The binder covers a stretch of surface where a pair of strands, several loops and a helix lie side by side. That surface belongs to a Clostridium protein containing an Activator of Hsp90 ATPase homologue 1/2-like C-terminal domain.

Target sequence: MVYAKASALIEKQIEQVYEFVLNGENLKLWKHNIYNVKNTSGEPVDVGTVFSQEIRIPTGRIINADFKIIECEKNKKVAFEVLKGPYKPIGIYSLESIDNKTRVTFTMQEEVEMNEKTKAHIENVVNTIHGLKLYLEANK

Starting binder, a 74-residue minibinder: DEVIDENNVSFEELKEDLEALIESIKAGETEDAPTFAFYFYRLYKKNKGRLSPEEQKELEALFKEMEKLIKEHQ

Co-folded model of the target and the binder:
């Protein structure tokens, strides 16, 4: 089991951040290379909701990275599991309200052995939280 | 739009994807590089048993080149 985490203090109210992160379709607004992402289970988003996700790589080929909400606690936590791929990471967004701002901690967990490749990847993934911060603070 | 079949990836498909990733890193597209490299490394490991020793050596050389490039951009 390996994990990494990164945090950002986002100048938005916790309810706004929670709802934004909970809706996995929002990934296309702030992550690169999302070809398509769609809720395939219906609303409201809850534990068990599945999002189909397609990521385009430099050859133009598509990675299927569908994911499922496995835990959500209003204004506190959203956890998901990647359902397709050569490995199945678990991602966790943890939220804390601080002076009308939101601290978001993104944790990624994978059941693989620690090595340089795993460390580089998992740290890269969790550091995307800084892009989420930039997007939310720059946009209405 | 060709979706990768993770249970049945050929040597040629892996080679083309890795070469394209290497070229994208050289062109400065580095934000997703560690995650794509990891994805393809796992995909390679999953399919390794279906590859010849020569094919394995060639792909492993591409992974080493990509790892070097990613490290240089950190």
């Amino acid at each position: 089991m390996v994990y990494a985490k990164a945090s950002a203090l986002i100048e938005k109210q916790i309810e706004q951040v929670y709802e934004f992160v909970l809706n996995g379709e929002n990934l296309k607004l702030w992550k690169h290379n999302i070809y398509n992402v769609k809720n395939t289970s219906g609303e409201p988003v809850d534990v068990g909701t599945v999002f189909s996700q397609e990521i385009r790589i430099p050859t133009g080929r598509i990675i299927n990275a569908d994911f499922k909400i496995i835990e959500c606690e209003k204004n506190k936590k959203v956890a998901f599991e990647v359902l397709k791929g050569p490995y199945k990471p678990i991602g966790i967004y943890s939220l804390e309200s601080i002076d009308n701002k939101t601290r978001v901690t993104f944790t990624m967990q994978e059941e693989v052995e620690m090595n340089e490749k795993t460390k580089a990847h998992i740290e890269n993934v969790v550091n995307t939280i800084h892009g989420l911060k930039l997007y939310l603070e720059a946009n209405k | 739009d060709e979706v990768i079949d993770e249970n049945n990836v050929s040597f040629e498909e892996l080679k083309e994807d890795l070469e394209a990733l290497i070229e994208s890193i050289k062109a400065g597209e580095t934000e997703d590089a560690p995650t794509f490299a990891f994805y393809f490394y796992r995909l390679y490991k999953k399919n390794k048993g279906r590859l010849s020793p020569e094919e394995q050596k060639e792909l492993e050389a591409l992974f080493k080149e990509m790892e070097k490039l990613i490290k240089e951009h950190q």

The binder lays its N-terminal loop along the target strand at R61 and I62, sets helix 1 against the target's I57–T59 turn, and runs helix 2 between that turn and the target helix spanning K117 to N124. All structures and outcomes here are computed, and none has been confirmed by experiment. Each round makes three replacements together in the baseline, the best design so far, so no single one can take the credit or blame.

The first round, E13K/L51Y/E67D, gives a better predicted binder. In helix 1, K13 still packs against target R61 but trades a salt bridge for a nearby like charge. D67 keeps the bridge to target K117, and position 51 has no steady contact. Binder Y39 gains packing with target Y87, yet the contacts offer no clear explanation. This design becomes the baseline.

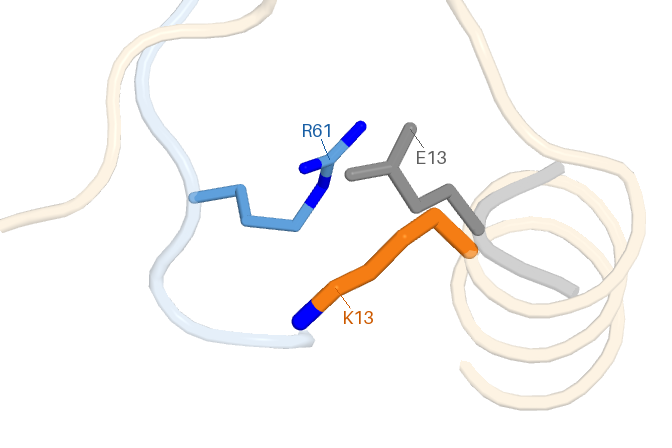
E13K beside target R61, with the old side chain gray, the new one orange and target residues blue. Here and below, any dashes link polar atoms that lie close in one sampled model; the description keeps to bonds found in a majority of the models.

With F11P/K26E/L43I, the design is a poorer predicted binder. Positions 11 and 26 lie away from the interface, and position 43 loses only a faint touch on target P86. The cost may be indirect, since proline and β-branched isoleucine can both strain a helix.

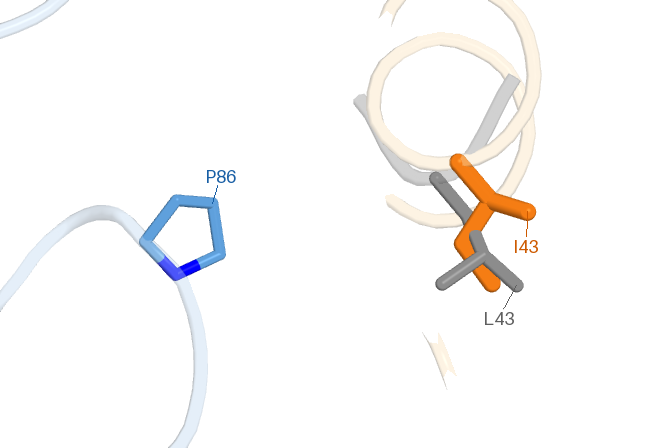
L43I and target P86.

I4F/D17M/F38L makes a much poorer predicted binder. F4 loses the backbone hydrogen bond to target I62. In helix 1, methionine cannot reproduce D17's hydrogen bond to target T59 or its salt bridge to R61. In helix 2, L38 keeps target K117, T118 and H121 but misses Y87 and V112, which the larger ring reached. Any of these losses could matter.

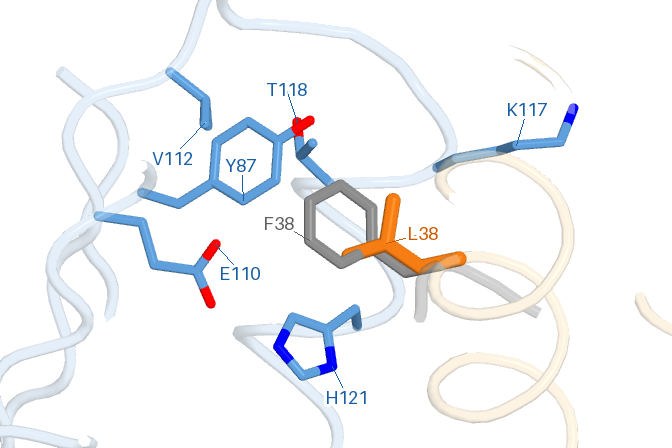
F38L among target Y87, V112, K117, T118 and H121.

D17F/P34V/F38N is also a far poorer predicted binder, and the model cannot place it with confidence. The new contacts are therefore unknown. The round removes the acid facing target R61, the proline resting on target A120 and N124, and the aromatic ring at binder position 38.

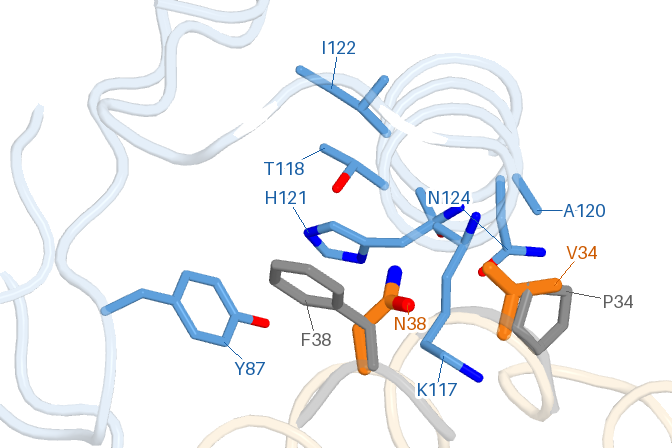
F38N and P34V laid onto the baseline's pose, near target K117, A120, H121 and N124.

L21K/T35S/F36E likewise yields a much poorer predicted binder with no reliable docking. In the baseline, L21 touches target P58, T35 hydrogen-bonds to target H121 and N124, and F36 lies against target N33, I55, I57 and I63. Bringing charges to these largely nonpolar contacts is plausibly costly, as they would have to shed water without a partner.

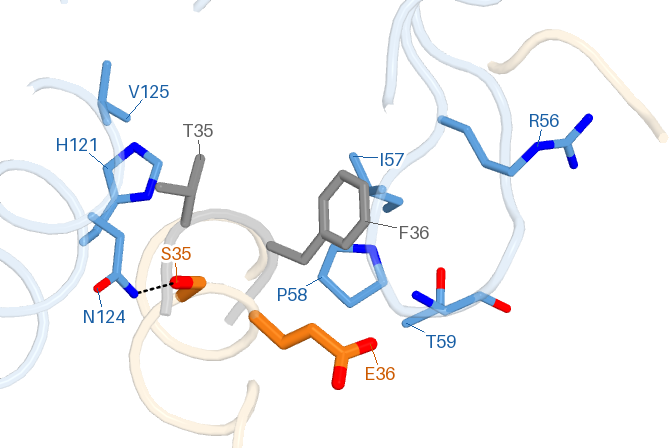
F36E and T35S with target I57, P58, H121 and N124.

The next round, E2D/F36N/F38Q, produces a poorer predicted binder. D2 keeps the backbone pairing with target I62 but loses the salt bridge to R61. N36 retains only target I57. Q38 hydrogen-bonds to target T118 while giving up Y87 and V112. Neutral amides apparently hold part of each site without matching the rings' coverage.

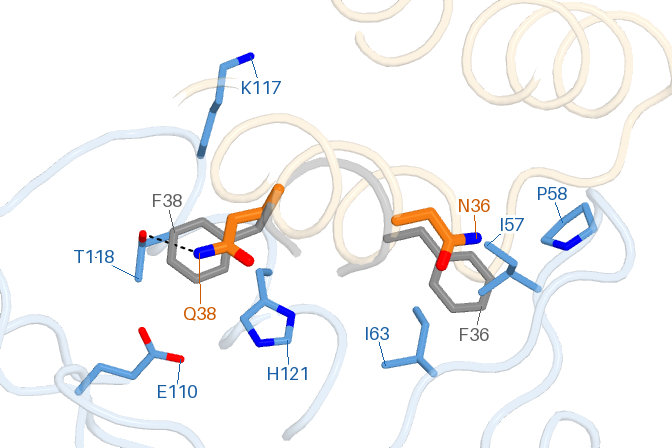
F38Q and F36N with target I57, I63, K117, T118 and H121.

E2D/E31D/F38E is a far poorer predicted binder, and its pose shifts. D2 now keeps the bridge to target R61, while D31 leaves target H32 for A120 and N124. E38 merely grazes the target, forming no salt bridge with the K117 that phenylalanine packed against. That site seems to reward contact with the lysine's carbon chain more than an opposite charge.

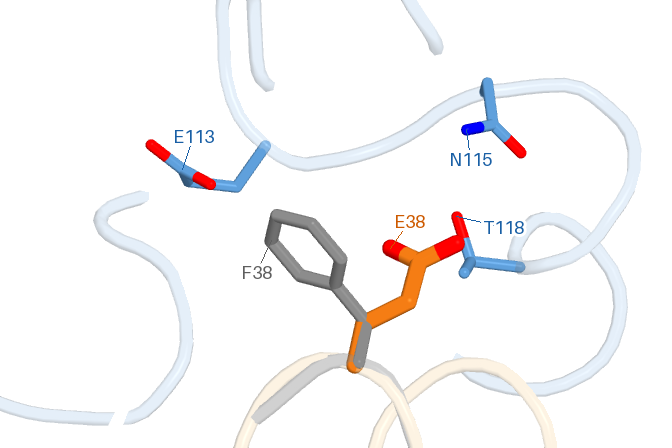
F38E near target E113, N115 and T118, with the old binder laid onto the new pose.

V3S/D32Y/T35S is about as good a predicted binder as the baseline, which stays in place. S3 exchanges packing on target I62 for a hydrogen bond to N64. Y32 swaps a hydrogen bond to target N33 for one to the H32 backbone and packs on both residues. S35 still bonds to target H121 and N124, suggesting that the hydroxyl matters more than threonine's methyl group.

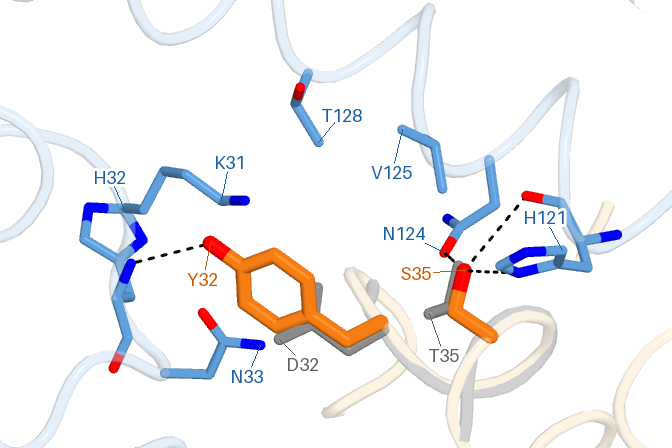
T35S and D32Y with target H32, N33, H121 and N124.

E31A/K46I/F63Q gives a better predicted binder. In the loop before helix 2, A31 keeps its packing on target H32 but loses hydrogen bonds to H32 and N124. Binder I46 and Q63 make no steady target contact. Binder F36 picks up target P58, while other contacts with target G85 and Y87 fade, so the source of the gain is unclear. These replacements join the baseline.

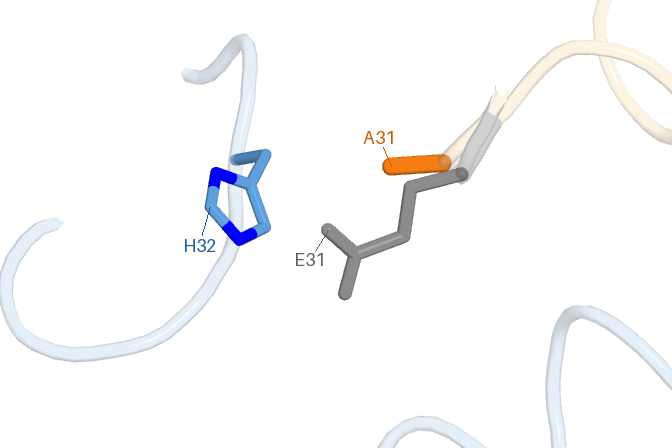
E31A beside target H32.

After E6L/F36Y/F40W, the design is a much poorer predicted binder and sits differently. L6 gains packing on target I63, G85 and P86. However, Y36 leaves target N33, I55 and I57 for the P58–T59 turn, W40 loses target I57, and binder E2 no longer pairs with target I62. The isoleucine patch may have little room for an added hydroxyl or a larger ring.

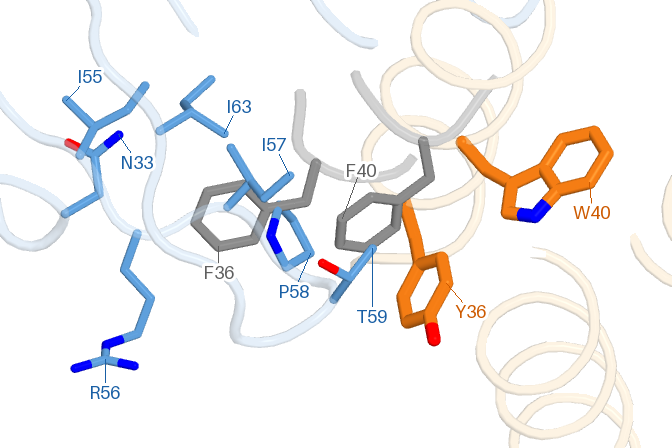
F36Y and F40W with target N33, I55, I57, P58 and T59.

V3M/P34Q/Y39D turns out a far poorer predicted binder. M3 extends its packing from target I62 to N64, but Q34 loses target A120, and neighboring binder T35 loses a hydrogen bond to target H121. D39 gains a salt bridge to target K84 while placing a charge against I63. Proline suits the first turn of a helix, so its removal may also unsettle helix 2.

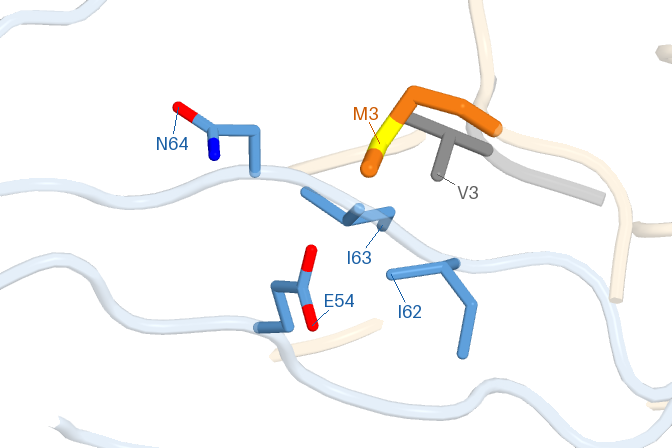
V3M with target E54, I62, I63 and N64.

A poorer predicted binder follows from V3H/F38Q/Y41E. H3 adds a hydrogen bond to target E54, and E41 adds a salt bridge to target K117. Meanwhile Q38 loses target V112, and binder F36 loses target N33 and P58. The new polar bonds apparently fail to repay the lost packing.

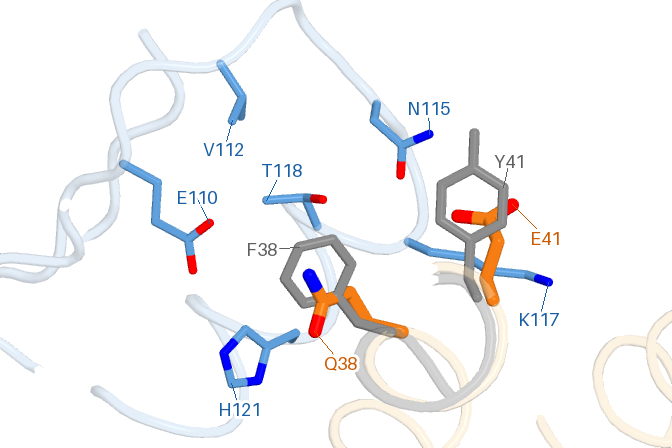
F38Q and Y41E with target V112, K117, T118 and H121.

E2K/V9D/A20G is a poorer predicted binder too. K2 keeps the backbone pairing with target I62 but forfeits the bridge to R61, and binder D1 loses its bridge to target R56. D9 supplies a new bridge to R61. G20 only skims target P58 and T59, where alanine's methyl group packed, and glycine may also loosen helix 1.

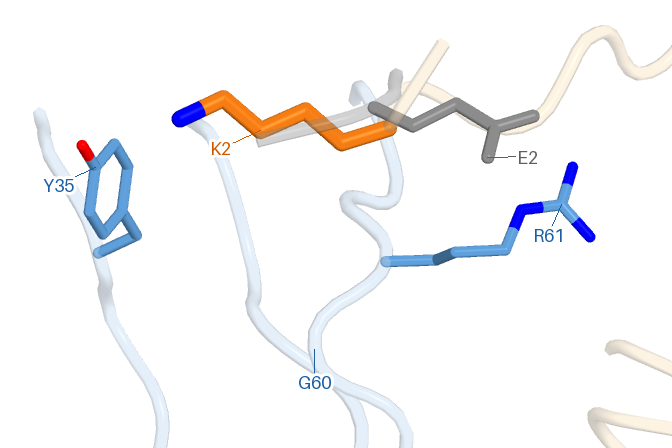
E2K with target Y35, G60 and R61.

E6P/F40Y/R42M is a comparable predicted binder, so the baseline stands. P6 packs on target G85 and P86, M42 packs on target P86 and Y87, and Y40 keeps target I57. These gains may be offset at the target's P58–T59 turn, where binder A20 and F36 lose contact.

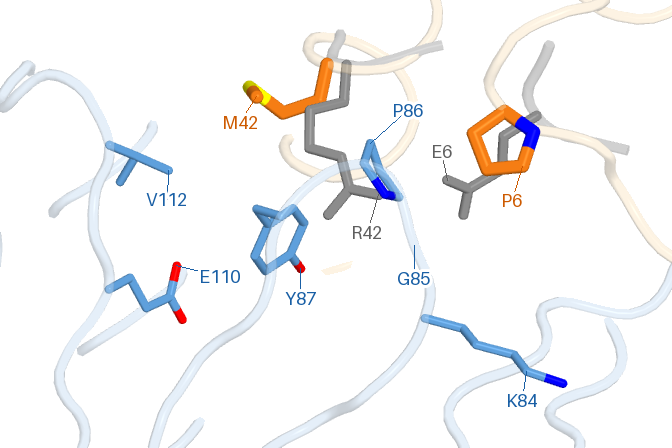
R42M and E6P with target G85, P86 and Y87.

E6M/L21F/K71F makes a much poorer predicted binder. M6 packs on target G85 and P86, and F21 presses on target P58, while binder F36 loses both P58 and I57. The bulkier F21 may be crowding it out. In helix 3, F71 trades a salt bridge with target E116 for packing on A120. Added hydrophobic bulk seems to help little when existing contacts give way.

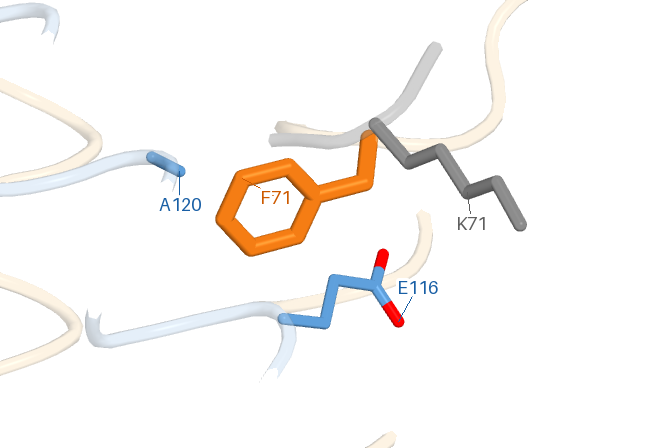
K71F with target E116 and A120.

K13E/E16M/D17A yields a poorer predicted binder. E13 restores the original salt bridge to target R61, and position 16 only brushes target T59 either way. A17 loses the aspartate's packing on target I57, its hydrogen bond to T59 and its bridge to R61. An acid one helical turn away apparently cannot stand in for all three.

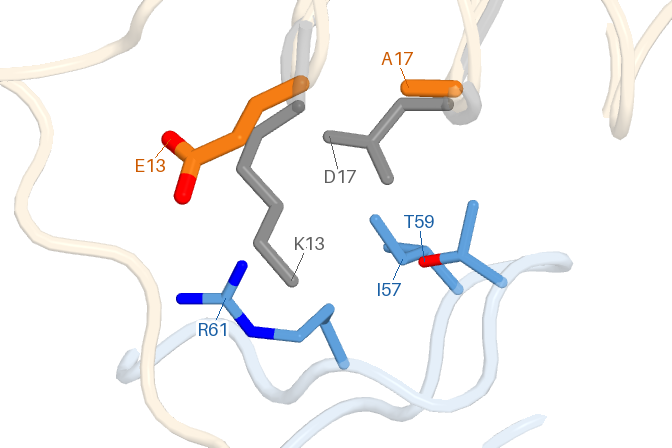
D17A and K13E with target I57, T59 and R61.

The best design carries E13K/E31A/K46I/L51Y/F63Q/E67D. It is a far better predicted binder than the start, and its interface is modelled with confidence.

Final sequence: DEVIDENNVSFEKLKEDLEALIESIKAGETADAPTFAFYFYRLYKINKGRYSPEEQKELEALQKEMDKLIKEHQ

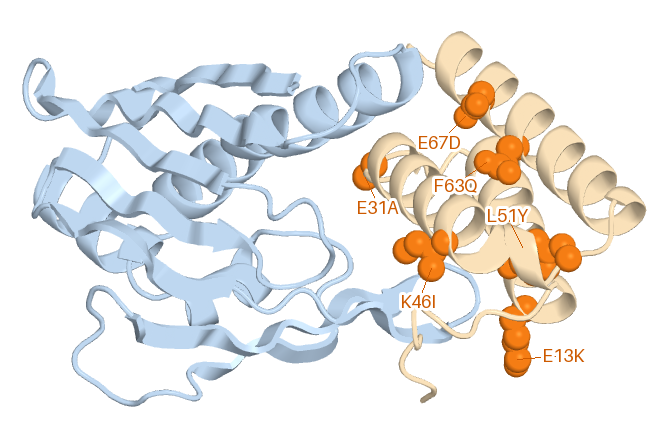
The final complex, with the target pale blue, the binder pale orange and the side chains that differ from the start as orange spheres.

The predictions favor phenylalanine at binder position 36, against target I55, I57 and P58, and at position 38, against target V112, K117, T118 and H121. They also favor aspartate at binder position 17, serving target T59 and R61 together. Every round that replaces one of these three fares worse, though always with other replacements alongside.

Around this core, the preferred binder has proline at 34, a small hydroxyl side chain at 35 for target H121 and N124, alanine at 20, and phenylalanine or tyrosine at 39 and 40 as tested, with tyrosine at 39 and either at 40. Its E2 and I4 pair with the target backbone at I62, while D1, D67 and K71 meet opposite charges on target R56, K117 and E116. Binder positions 3, 32 and 42 appear more tolerant. The predictions weigh against charges on the nonpolar patches, extra bulk around the target's I57–P58 turn, and polar bonds gained at the expense of aromatic packing.